The binder covers a patch of a Bacillota restriction endonuclease where strands meet a helical stretch. The surface is largely hydrophobic, with charged side chains at its edges. The binder is a nanobody, and both chains are numbered sequentially rather than by an antibody scheme.

Target: MGELIKDGGGGLVSLLHGRGGKLMVPKPFARDVFLFDTYVAGTGYVAGIEELEPHLNIDDKLDFFREPNNPHDAKAIVIKNVDGAKIGYVPKADNVIFSRLMDAGKLLFARISKKEMRGNWLKIDIKVFLHE

Starting binder: QVQLQESGGGLVQAGGSLRLSCAASGSITRNYAITWYRQAPGKQREWVATMLVRGFLVYASSVEGRFTLSRDNAKNTVYLQMNSLKPEDTAVYYCNLRQGLDRYWGQGTQVTVSS

Structure prediction before any mutation:
Amino acid sequence: MGELIKDGGGGLVSLLHGRGGKLMVPKPFARDVFLFDTYVAGTGYVAGIEELEPHLNIDDKLDFFREPNNPHDAKAIVIKNVDGAKIGYVPKADNVIFSRLMDAGKLLFARISKKEMRGNWLKIDIKVFLHE
Amino acid sequence: QVQLQESGGGLVQAGGSLRLSCAASGSITRNYAITWYRQAPGKQREWVATMLVRGFLVYASSVEGRFTLSRDNAKNTVYLQMNSLKPEDTAVYYCNLRQGLDRYWGQGTQVTVSS
Repeated sequence: MGELIKDGGGGLVSLLHGRGGKLMVPKPFARDVFLFDTYVAGTGYVAGIEELEPHLNIDDKLDFFREPNNPHDAKAIVIKNVDGAKIGYVPKADNVIFSRLMDAGKLLFARISKKEMRGNWLKIDIKVFLHE
Repeated sequence: QVQLQESGGGLVQAGGSLRLSCAASGSITRNYAITWYRQAPGKQREWVATMLVRGFLVYASSVEGRFTLSRDNAKNTVYLQMNSLKPEDTAVYYCNLRQGLDRYWGQGTQVTVSS
């Protein structure tokens, strides 16, 4: 008894068996599920943000990292660009939610949706996704 | 604009149950998230539970297993079922709706759990 999904080519997955083994249906597409619109907090406290800003573009992927040793907020989540440069934090009002998800093993990330200067503040709007 | 109306609060004995409702009206998209907060007198507002845009549910550890979120999309209403209530759950409960970067708050509903 067995059903195998061979090397993921095109074509239909057969539930009728090949030889031996169990049917394994791969997830041929990882899925990014939109969860939440928010923004990057604390950009004004990031050293070198002015040099980074021209390299932060719409649709850029941003990575989230828990910062449990943060002296002001044990639920803090640092936001970094693809090169690992810190650009700010998930807002405190949001990190109580997202830290629960991340601590449960969920893979969260964001993409930049808008960028603008609001006075001296670089406002970066982001969409938060769950990678399944 | 969006208006939120909480209802379902009241007085209940410890161990009892209540169901809170957060009814939303106005310019509501299909992609909104609902969060319940609570605030006891003299304390900071505390996060309770969130239903995210795609229906993912996240609960504070103090309520997980006792409180359950659900929704009725036809009525644009999110429910918070509160079971096994404790005196520590006594607070004004607020719902918050987020769509895009806009945040909207209800006026709150009082929940009082007597011992």

The target's strand side runs from Arg31 to Thr38 and includes Asp125 and Leu130, while its helical side presents Asp94, Val96, Ile97, Arg100 and Leu101. The binder's CDR2 spans both, with CDR1, CDR3 and the framework alongside. Every structure and effect on binding here comes from a computational prediction, and none is measured. Each mutant is built on the current lead, the best design so far, and compared with it.

## Mutant 1: T50I

The binder's Thr50, in CDR2, rests against the target's Ile97. With T50I, the binder ends up binding far worse in the prediction. The model cannot place it reliably, so there are no new contacts to read. Isoleucine is larger and lacks a hydroxyl, and either difference might spoil a close fit.

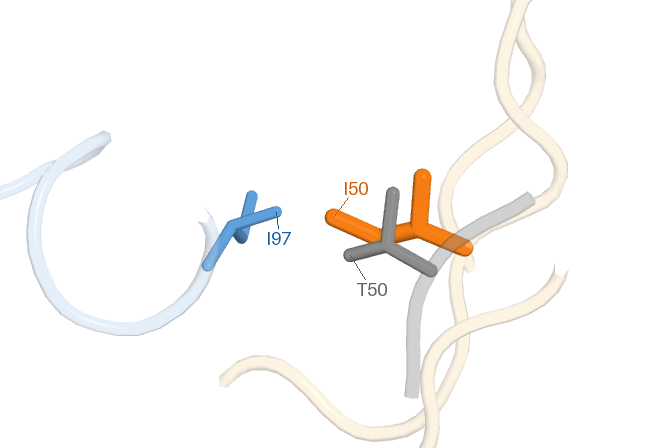
T50I near the target's Ile97, with the old side chain gray, the new one orange and target residues blue. Dashes in these pictures mark polar contacts in a single prediction; the discussion ignores those that don't recur across predictions.

## Mutant 2: L101I

The binder's Leu101, in CDR3, lies against the target's Asp37, Thr38 and Asp125. When L101I is tried, modelled binding drops. Ile101 only grazes those residues and the target's Lys123. Isoleucine branches closer to the backbone, which probably leaves less bulk where it can reach the surface.

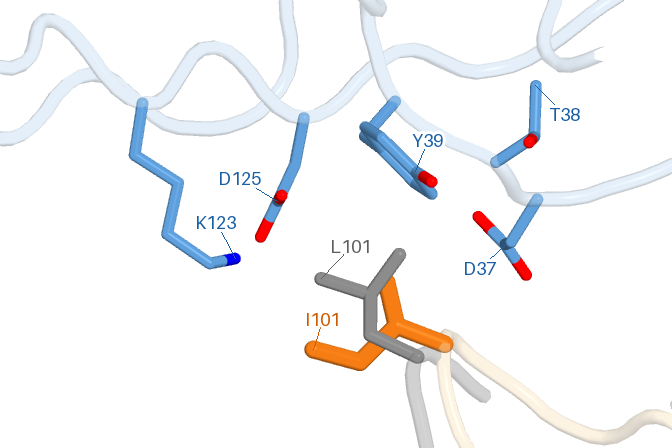
L101I with the target's Asp37, Thr38, Tyr39, Lys123 and Asp125.

## Mutant 3: R103K

The binder's Arg103, in CDR3, just brushes the target's Asp94. R103K probably leaves the binder holding on about as tightly, by the model's estimate. Lys103 makes no lasting contact, while the binder's Arg98 gains a hydrogen bond to the backbone of the target's Asp37. There was apparently little to lose, and the lead is unchanged.

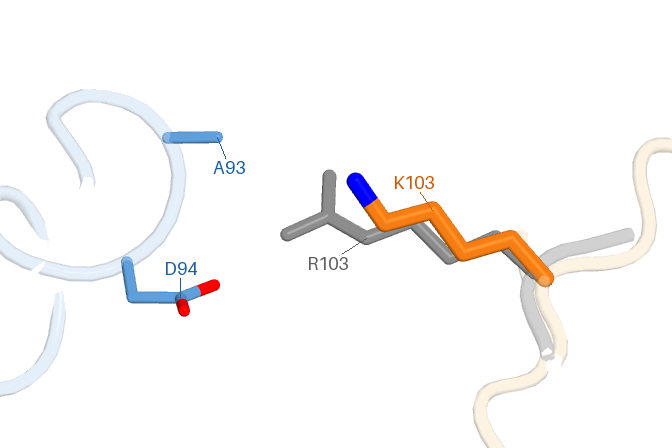
R103K with the target's Ala93 and Asp94.

## Mutant 4: V58G

The binder's Val58, in CDR2, nestles against the target's Ile97, Arg100 and Leu101. Per the model, V58G severely impairs recognition of the target. Gly58 keeps only a faint touch on Ile97. Removing the side chain likely leaves a hydrophobic gap against the helix and loosens the binder's backbone.

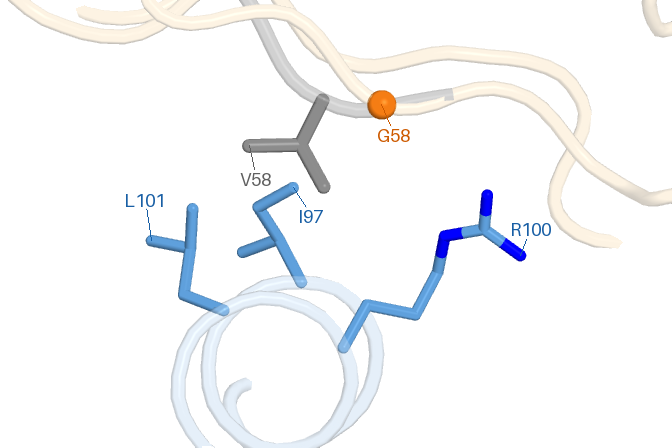
V58G with the target's Ile97, Arg100 and Leu101.

## Mutant 5: G100A

The binder's Gly100, in CDR3, skims the target's Asp37. Compared with the current lead, the binder carrying G100A shows essentially no change in predicted affinity. Ala100 skims Asp37 too, and the binder's Phe56 picks up the target's Leu101. A methyl group seems to fit here without adding anything, so the swap is not kept.

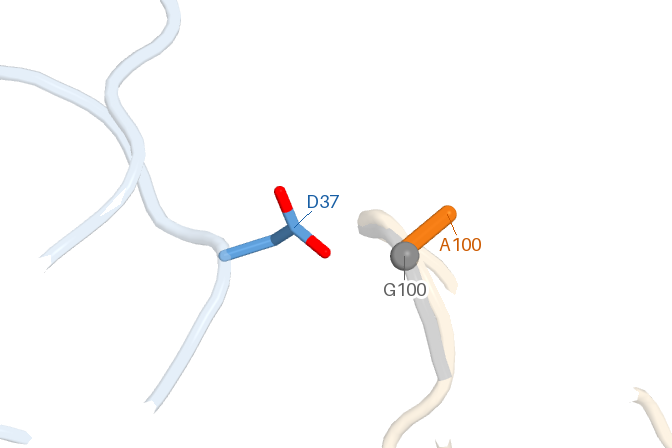
G100A beside the target's Asp37.

## Mutant 6: F56I

The binder's Phe56, in CDR2, leans on the target's Val33, Leu35 and Leu130. With F56I, the binder is predicted to bind better, and this becomes the current lead. Ile56 touches the same residues only lightly, so the contacts do not explain the gain. Perhaps the smaller side chain lets the rest of CDR2 settle more comfortably.

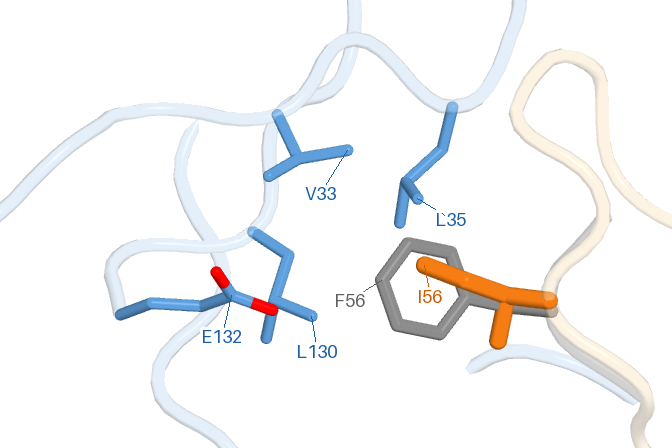
F56I with the target's Val33, Leu35, Leu130 and Glu132.

## Mutant 7: V58M

V58M lengthens the binder side chain that meets the target's Ile97, Arg100 and Leu101. Binding falls, per the model. Met58 keeps those partners, and the binder's Leu52 gains contact with Ile97. However, the framework's Trp47 loses Ile97, and its Glu64 loses a salt bridge to the target's Arg100. Taken with the glycine result, this suggests a space sized for valine, where extra length shifts the neighbours.

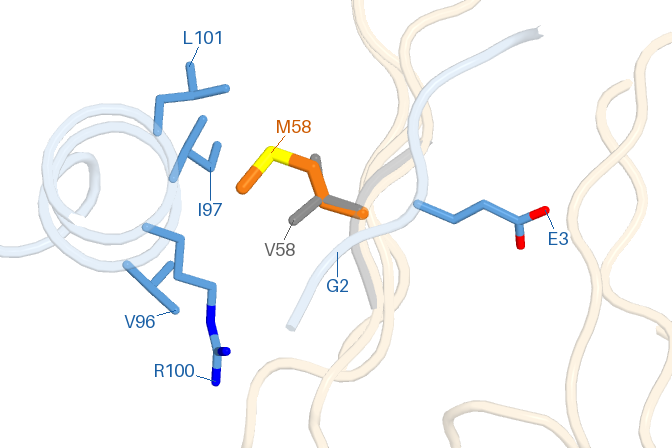
V58M with the target's Ile97, Arg100, Leu101 and nearby residues, the old binder laid onto the new pose.

## Mutant 8: G100Y + L101Q

In CDR3, Gly100 skims the target's Asp37, and Leu101 covers Asp37, Thr38 and Asp125. Together, the swaps probably leave the binder attached less tightly, as modelled. Tyr100 still only skims Asp37, and Gln101 merely grazes Asp37 and Asp125, although the binder's Asn31 gains the target's Phe34. Lost packing at position 101 is a plausible cause, but the swaps cannot be separated.

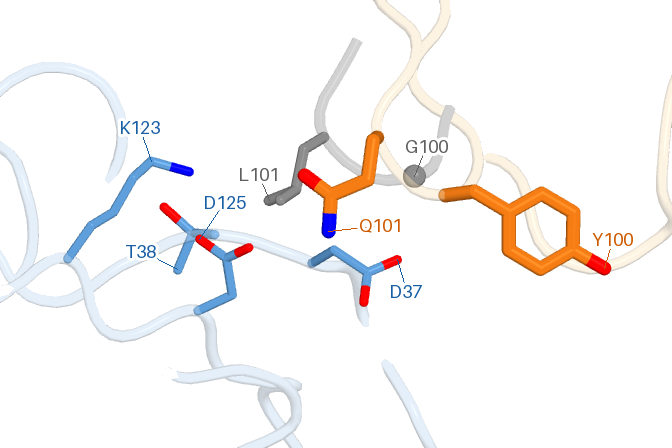
G100Y + L101Q with the target's Asp37, Thr38, Lys123 and Asp125.

## Mutant 9: G100E + R103Y

The binder's Gly100 lies near the target's Asp37, whose backbone accepts a hydrogen bond from Arg103 in the current lead. Per the model, G100E + R103Y probably impairs recognition. Glu100 hardly touches Asp37 and Tyr103 finds no stable partner, while the binder's Asn31 again meets the target's Phe34. Placing one acid beside another may be costly, though either swap could be responsible.

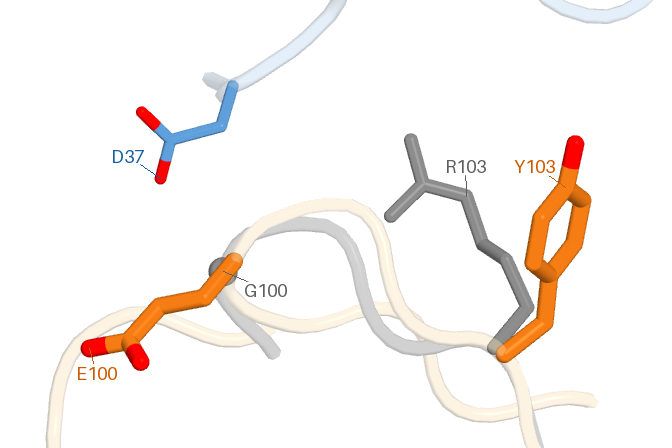
G100E + R103Y near the target's Asp37, the old binder laid onto the new pose.

## Mutant 10: L52S

The binder's Leu52, in CDR2, sits on the target's Leu35 and Phe36. Against the current lead, the L52S binder shows a large loss of predicted affinity, and no dependable binding geometry emerges. Small, polar serine presumably cannot cover the hydrophobic middle of the site.

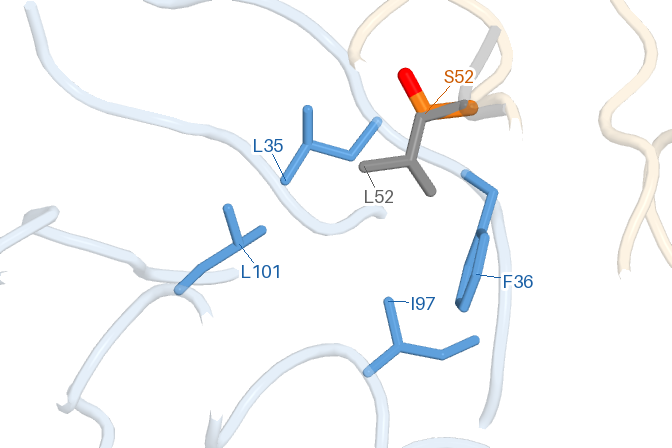
L52S with the target's Leu35, Phe36, Ile97 and Leu101, the mutant laid onto the earlier design's pose.

## Mutant 11: R98K + L101F

In CDR3, Arg98 lies on the target's Phe36 and forms a salt bridge with Asp94, while Leu101 covers Asp37, Thr38 and Asp125. With R98K + L101F, the binder ends up with better computed binding, and both swaps join the lead. Lys98 keeps Phe36 but gives up the salt bridge, Phe101 retains leucine's partners, and the binder's Asn31 gains the target's Phe34. A broad ring may cover the strand surface more fully, but neither swap is tested alone.

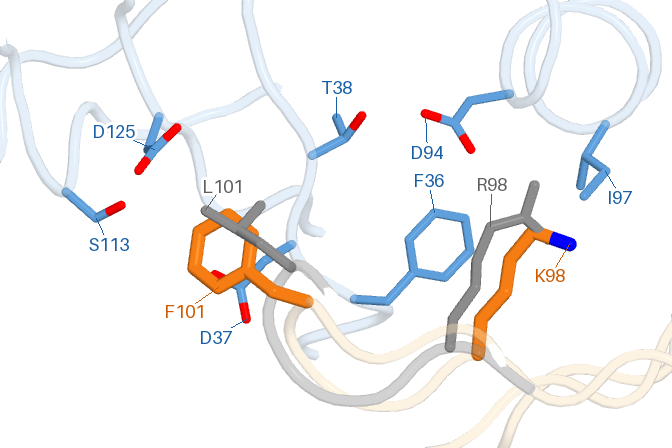
R98K + L101F with the target's Phe36, Asp37, Thr38, Asp94, Asp125 and nearby residues.

## Mutant 12: R103E

R103E reverses the charge of a binder residue that hydrogen-bonds to the backbone of the target's Asp37. Modelled binding holds steady, and the lead stays as it is. Glu103 has no persistent contact with the target. As with lysine earlier, the position appears peripheral enough to tolerate change.

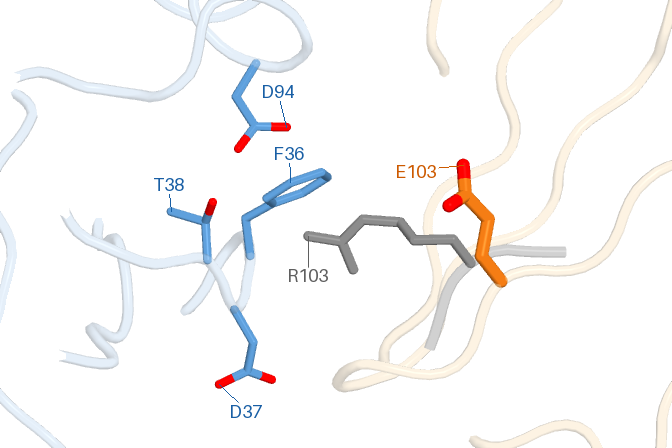
R103E with the target's Phe36, Asp37, Thr38 and Asp94.

## Mutant 13: N31Y + L52Y

The binder's Asn31, in CDR1, touches the target's Phe34, and its Leu52 touches Phe36. The tyrosine pair is expected to leave the binder binding far less tightly. The model finds no convincing placement for it. Crowding at position 52 is a reasonable guess, since that site is central, but Tyr31 may share the blame.

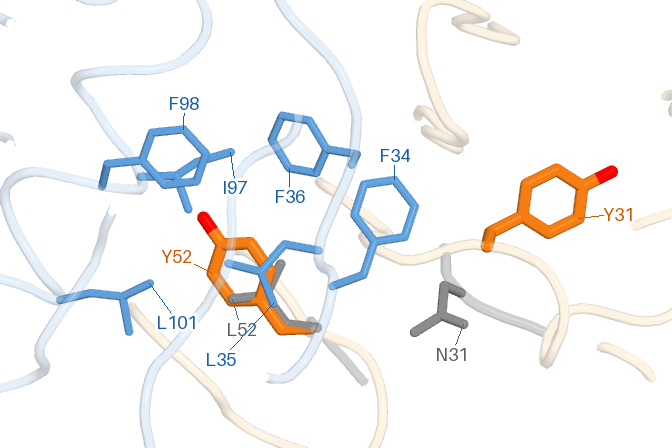
N31Y + L52Y with the target's Phe34, Leu35, Phe36, Ile97 and nearby residues, the mutant laid onto the earlier design's pose.

## Mutant 14: T50P

T50P returns to the binder's threonine facing the target's Ile97. Per the model, it greatly impairs recognition. Pro50 still meets Ile97, but the binder's Val58 loses the target's Leu101. Proline lacks a backbone NH and may distort the strand leading into CDR2. With isoleucine also faring badly, threonine's particular shape or hydroxyl seems to matter.

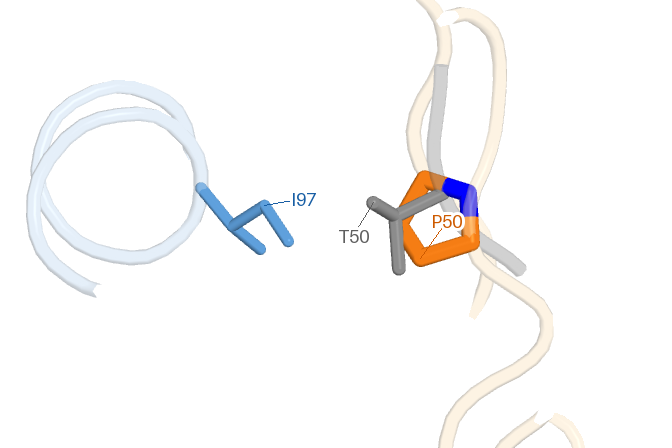
T50P beside the target's Ile97.

## Mutant 15: V58Y + F101D

The binder's Val58 contacts the target's Arg100 and Leu101, and its Phe101 covers Asp37, Thr38 and Asp125. Relative to the current lead, V58Y + F101D shows a steep loss of predicted affinity, with no trustworthy docked arrangement. Both swaps are suspect: tyrosine may overfill the valine's space, and aspartate brings negative charge to an acidic patch.

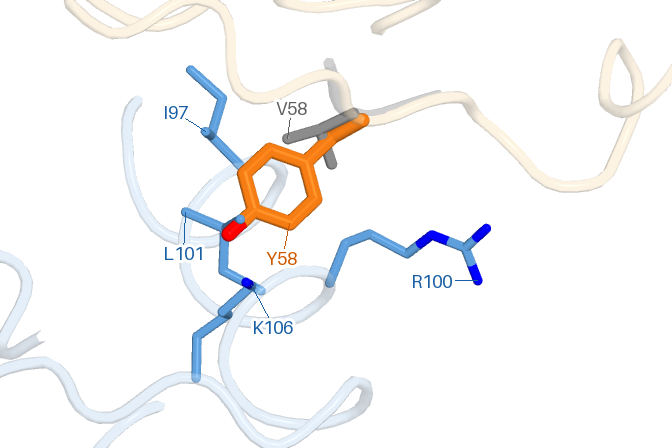
The V58Y swap with the target's Ile97, Arg100, Leu101 and Lys106, the mutant laid onto the earlier design's pose.

## Mutant 16: V53P

In the current lead, Val53 of CDR2 only brushes the target's Val33, Phe34 and Leu35. With V53P, the binder is predicted to bind better, and the swap is carried forward. Pro53 settles against Leu35. Its ring may hold the loop in a shape that suits the target's strand while supplying a compact hydrophobic surface.

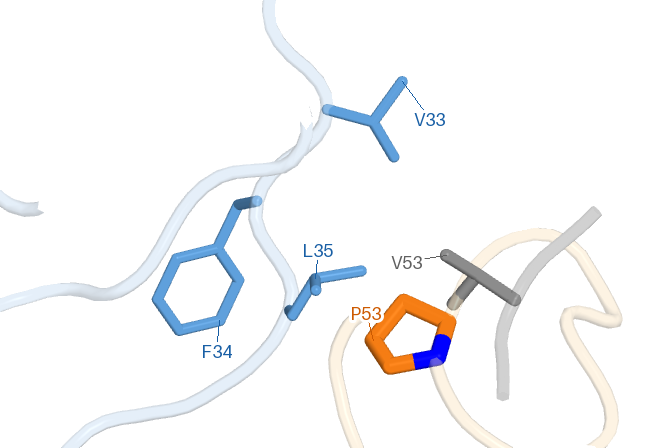
V53P with the target's Val33, Phe34 and Leu35.

## Mutant 17: N31W + P53H

The binder's Asn31 rests on the target's Phe34, and its Pro53 on Leu35. When N31W + P53H is tried, computed binding drops. Trp31 makes no steady contact. His53 keeps Leu35 and hydrogen-bonds to the backbone of Phe34 and Leu35, while the binder's Tyr32 gains Phe34 and Phe36. These additions do not explain the decline, which might reflect lost proline rigidity or an awkward tryptophan.

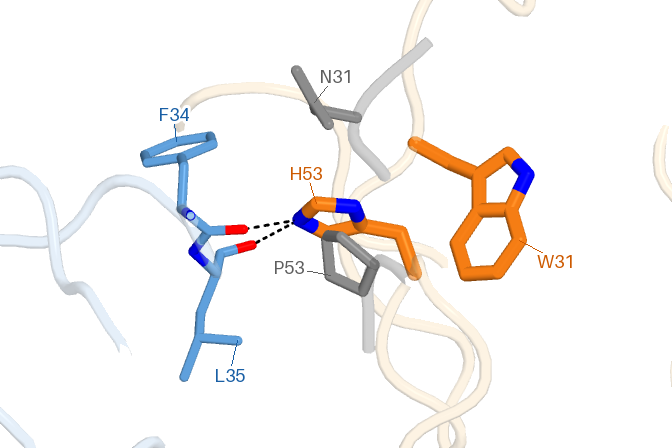
N31W + P53H with the target's Phe34 and Leu35.

## Mutant 18: Y59R

The binder's Tyr59, in CDR2, forms a backbone hydrogen bond with the target's Arg100. Y59R probably leaves the binder holding on far less tightly, according to the prediction. Arg59 keeps that bond, so the contacts offer no explanation. The tyrosine ring may support the binder's own fold, or added positive charge may be unwelcome near Arg100.

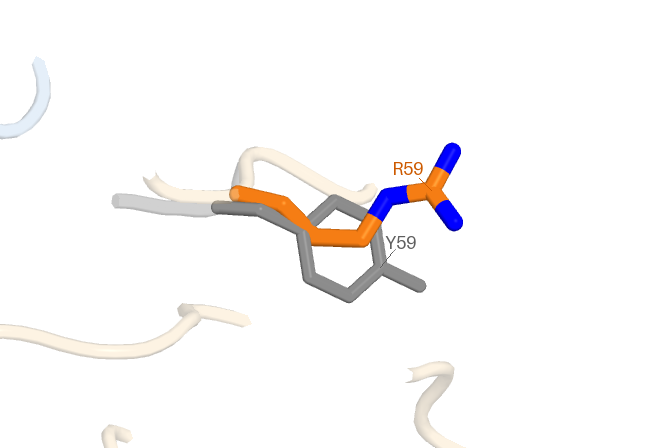
Y59R, with no target residue close enough to be drawn.

## The final design

The best design overall carries V53P + F56I + R98K + L101F. It is predicted to bind far better than the starting nanobody, with a confidently modelled interface.

Final binder: QVQLQESGGGLVQAGGSLRLSCAASGSITRNYAITWYRQAPGKQREWVATMLPRGILVYASSVEGRFTLSRDNAKNTVYLQMNSLKPEDTAVYYCNLKQGFDRYWGQGTQVTVSS

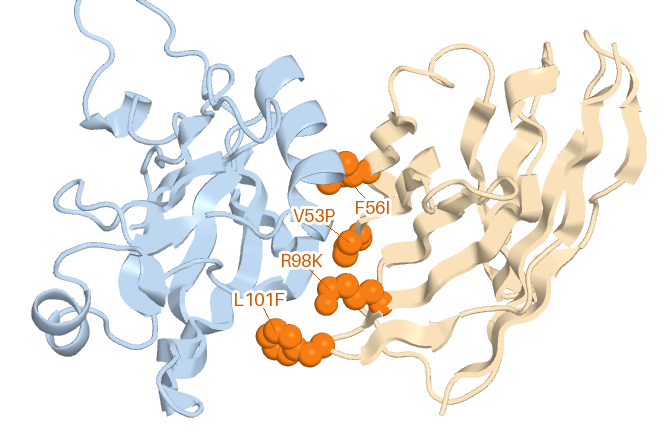
The whole final complex, with the target pale blue, the binder pale orange and side chains that differ from the start as orange spheres.

## What this target wants

The predictions favor a closely fitted, mostly hydrophobic CDR2 across the target's Leu35, Phe36, Ile97 and Leu101. On the binder, that means threonine at 50, leucine at 52 and valine at 58, with Tyr59 retained. Proline suits position 53, and isoleucine is preferred to phenylalanine at 56. The framework supports this core, with Trp47 against the target's helix and Glu64 paired with its Arg100.

In CDR3, the predictions favor a large hydrophobic side chain at 101, over the target's Asp37, Thr38 and Asp125. Phenylalanine there does best in combination with Lys98, which in the final model lies on the target's Phe36 and hydrogen-bonds to the backbone of Asp37. The binder's Arg103 ends up in a salt bridge with Asp94, although earlier leads tolerate its replacement, and position 100 accepts alanine.

The changes to avoid, as modelled, are resizing the binder's side chains at 50, 52 and 58, proline at 50 and arginine at 59. Polar residues at 101 and large aromatics at 31 also look unpromising, though they appear only in paired swaps. Throughout, the predictions favor good fit over a longer list of contacts.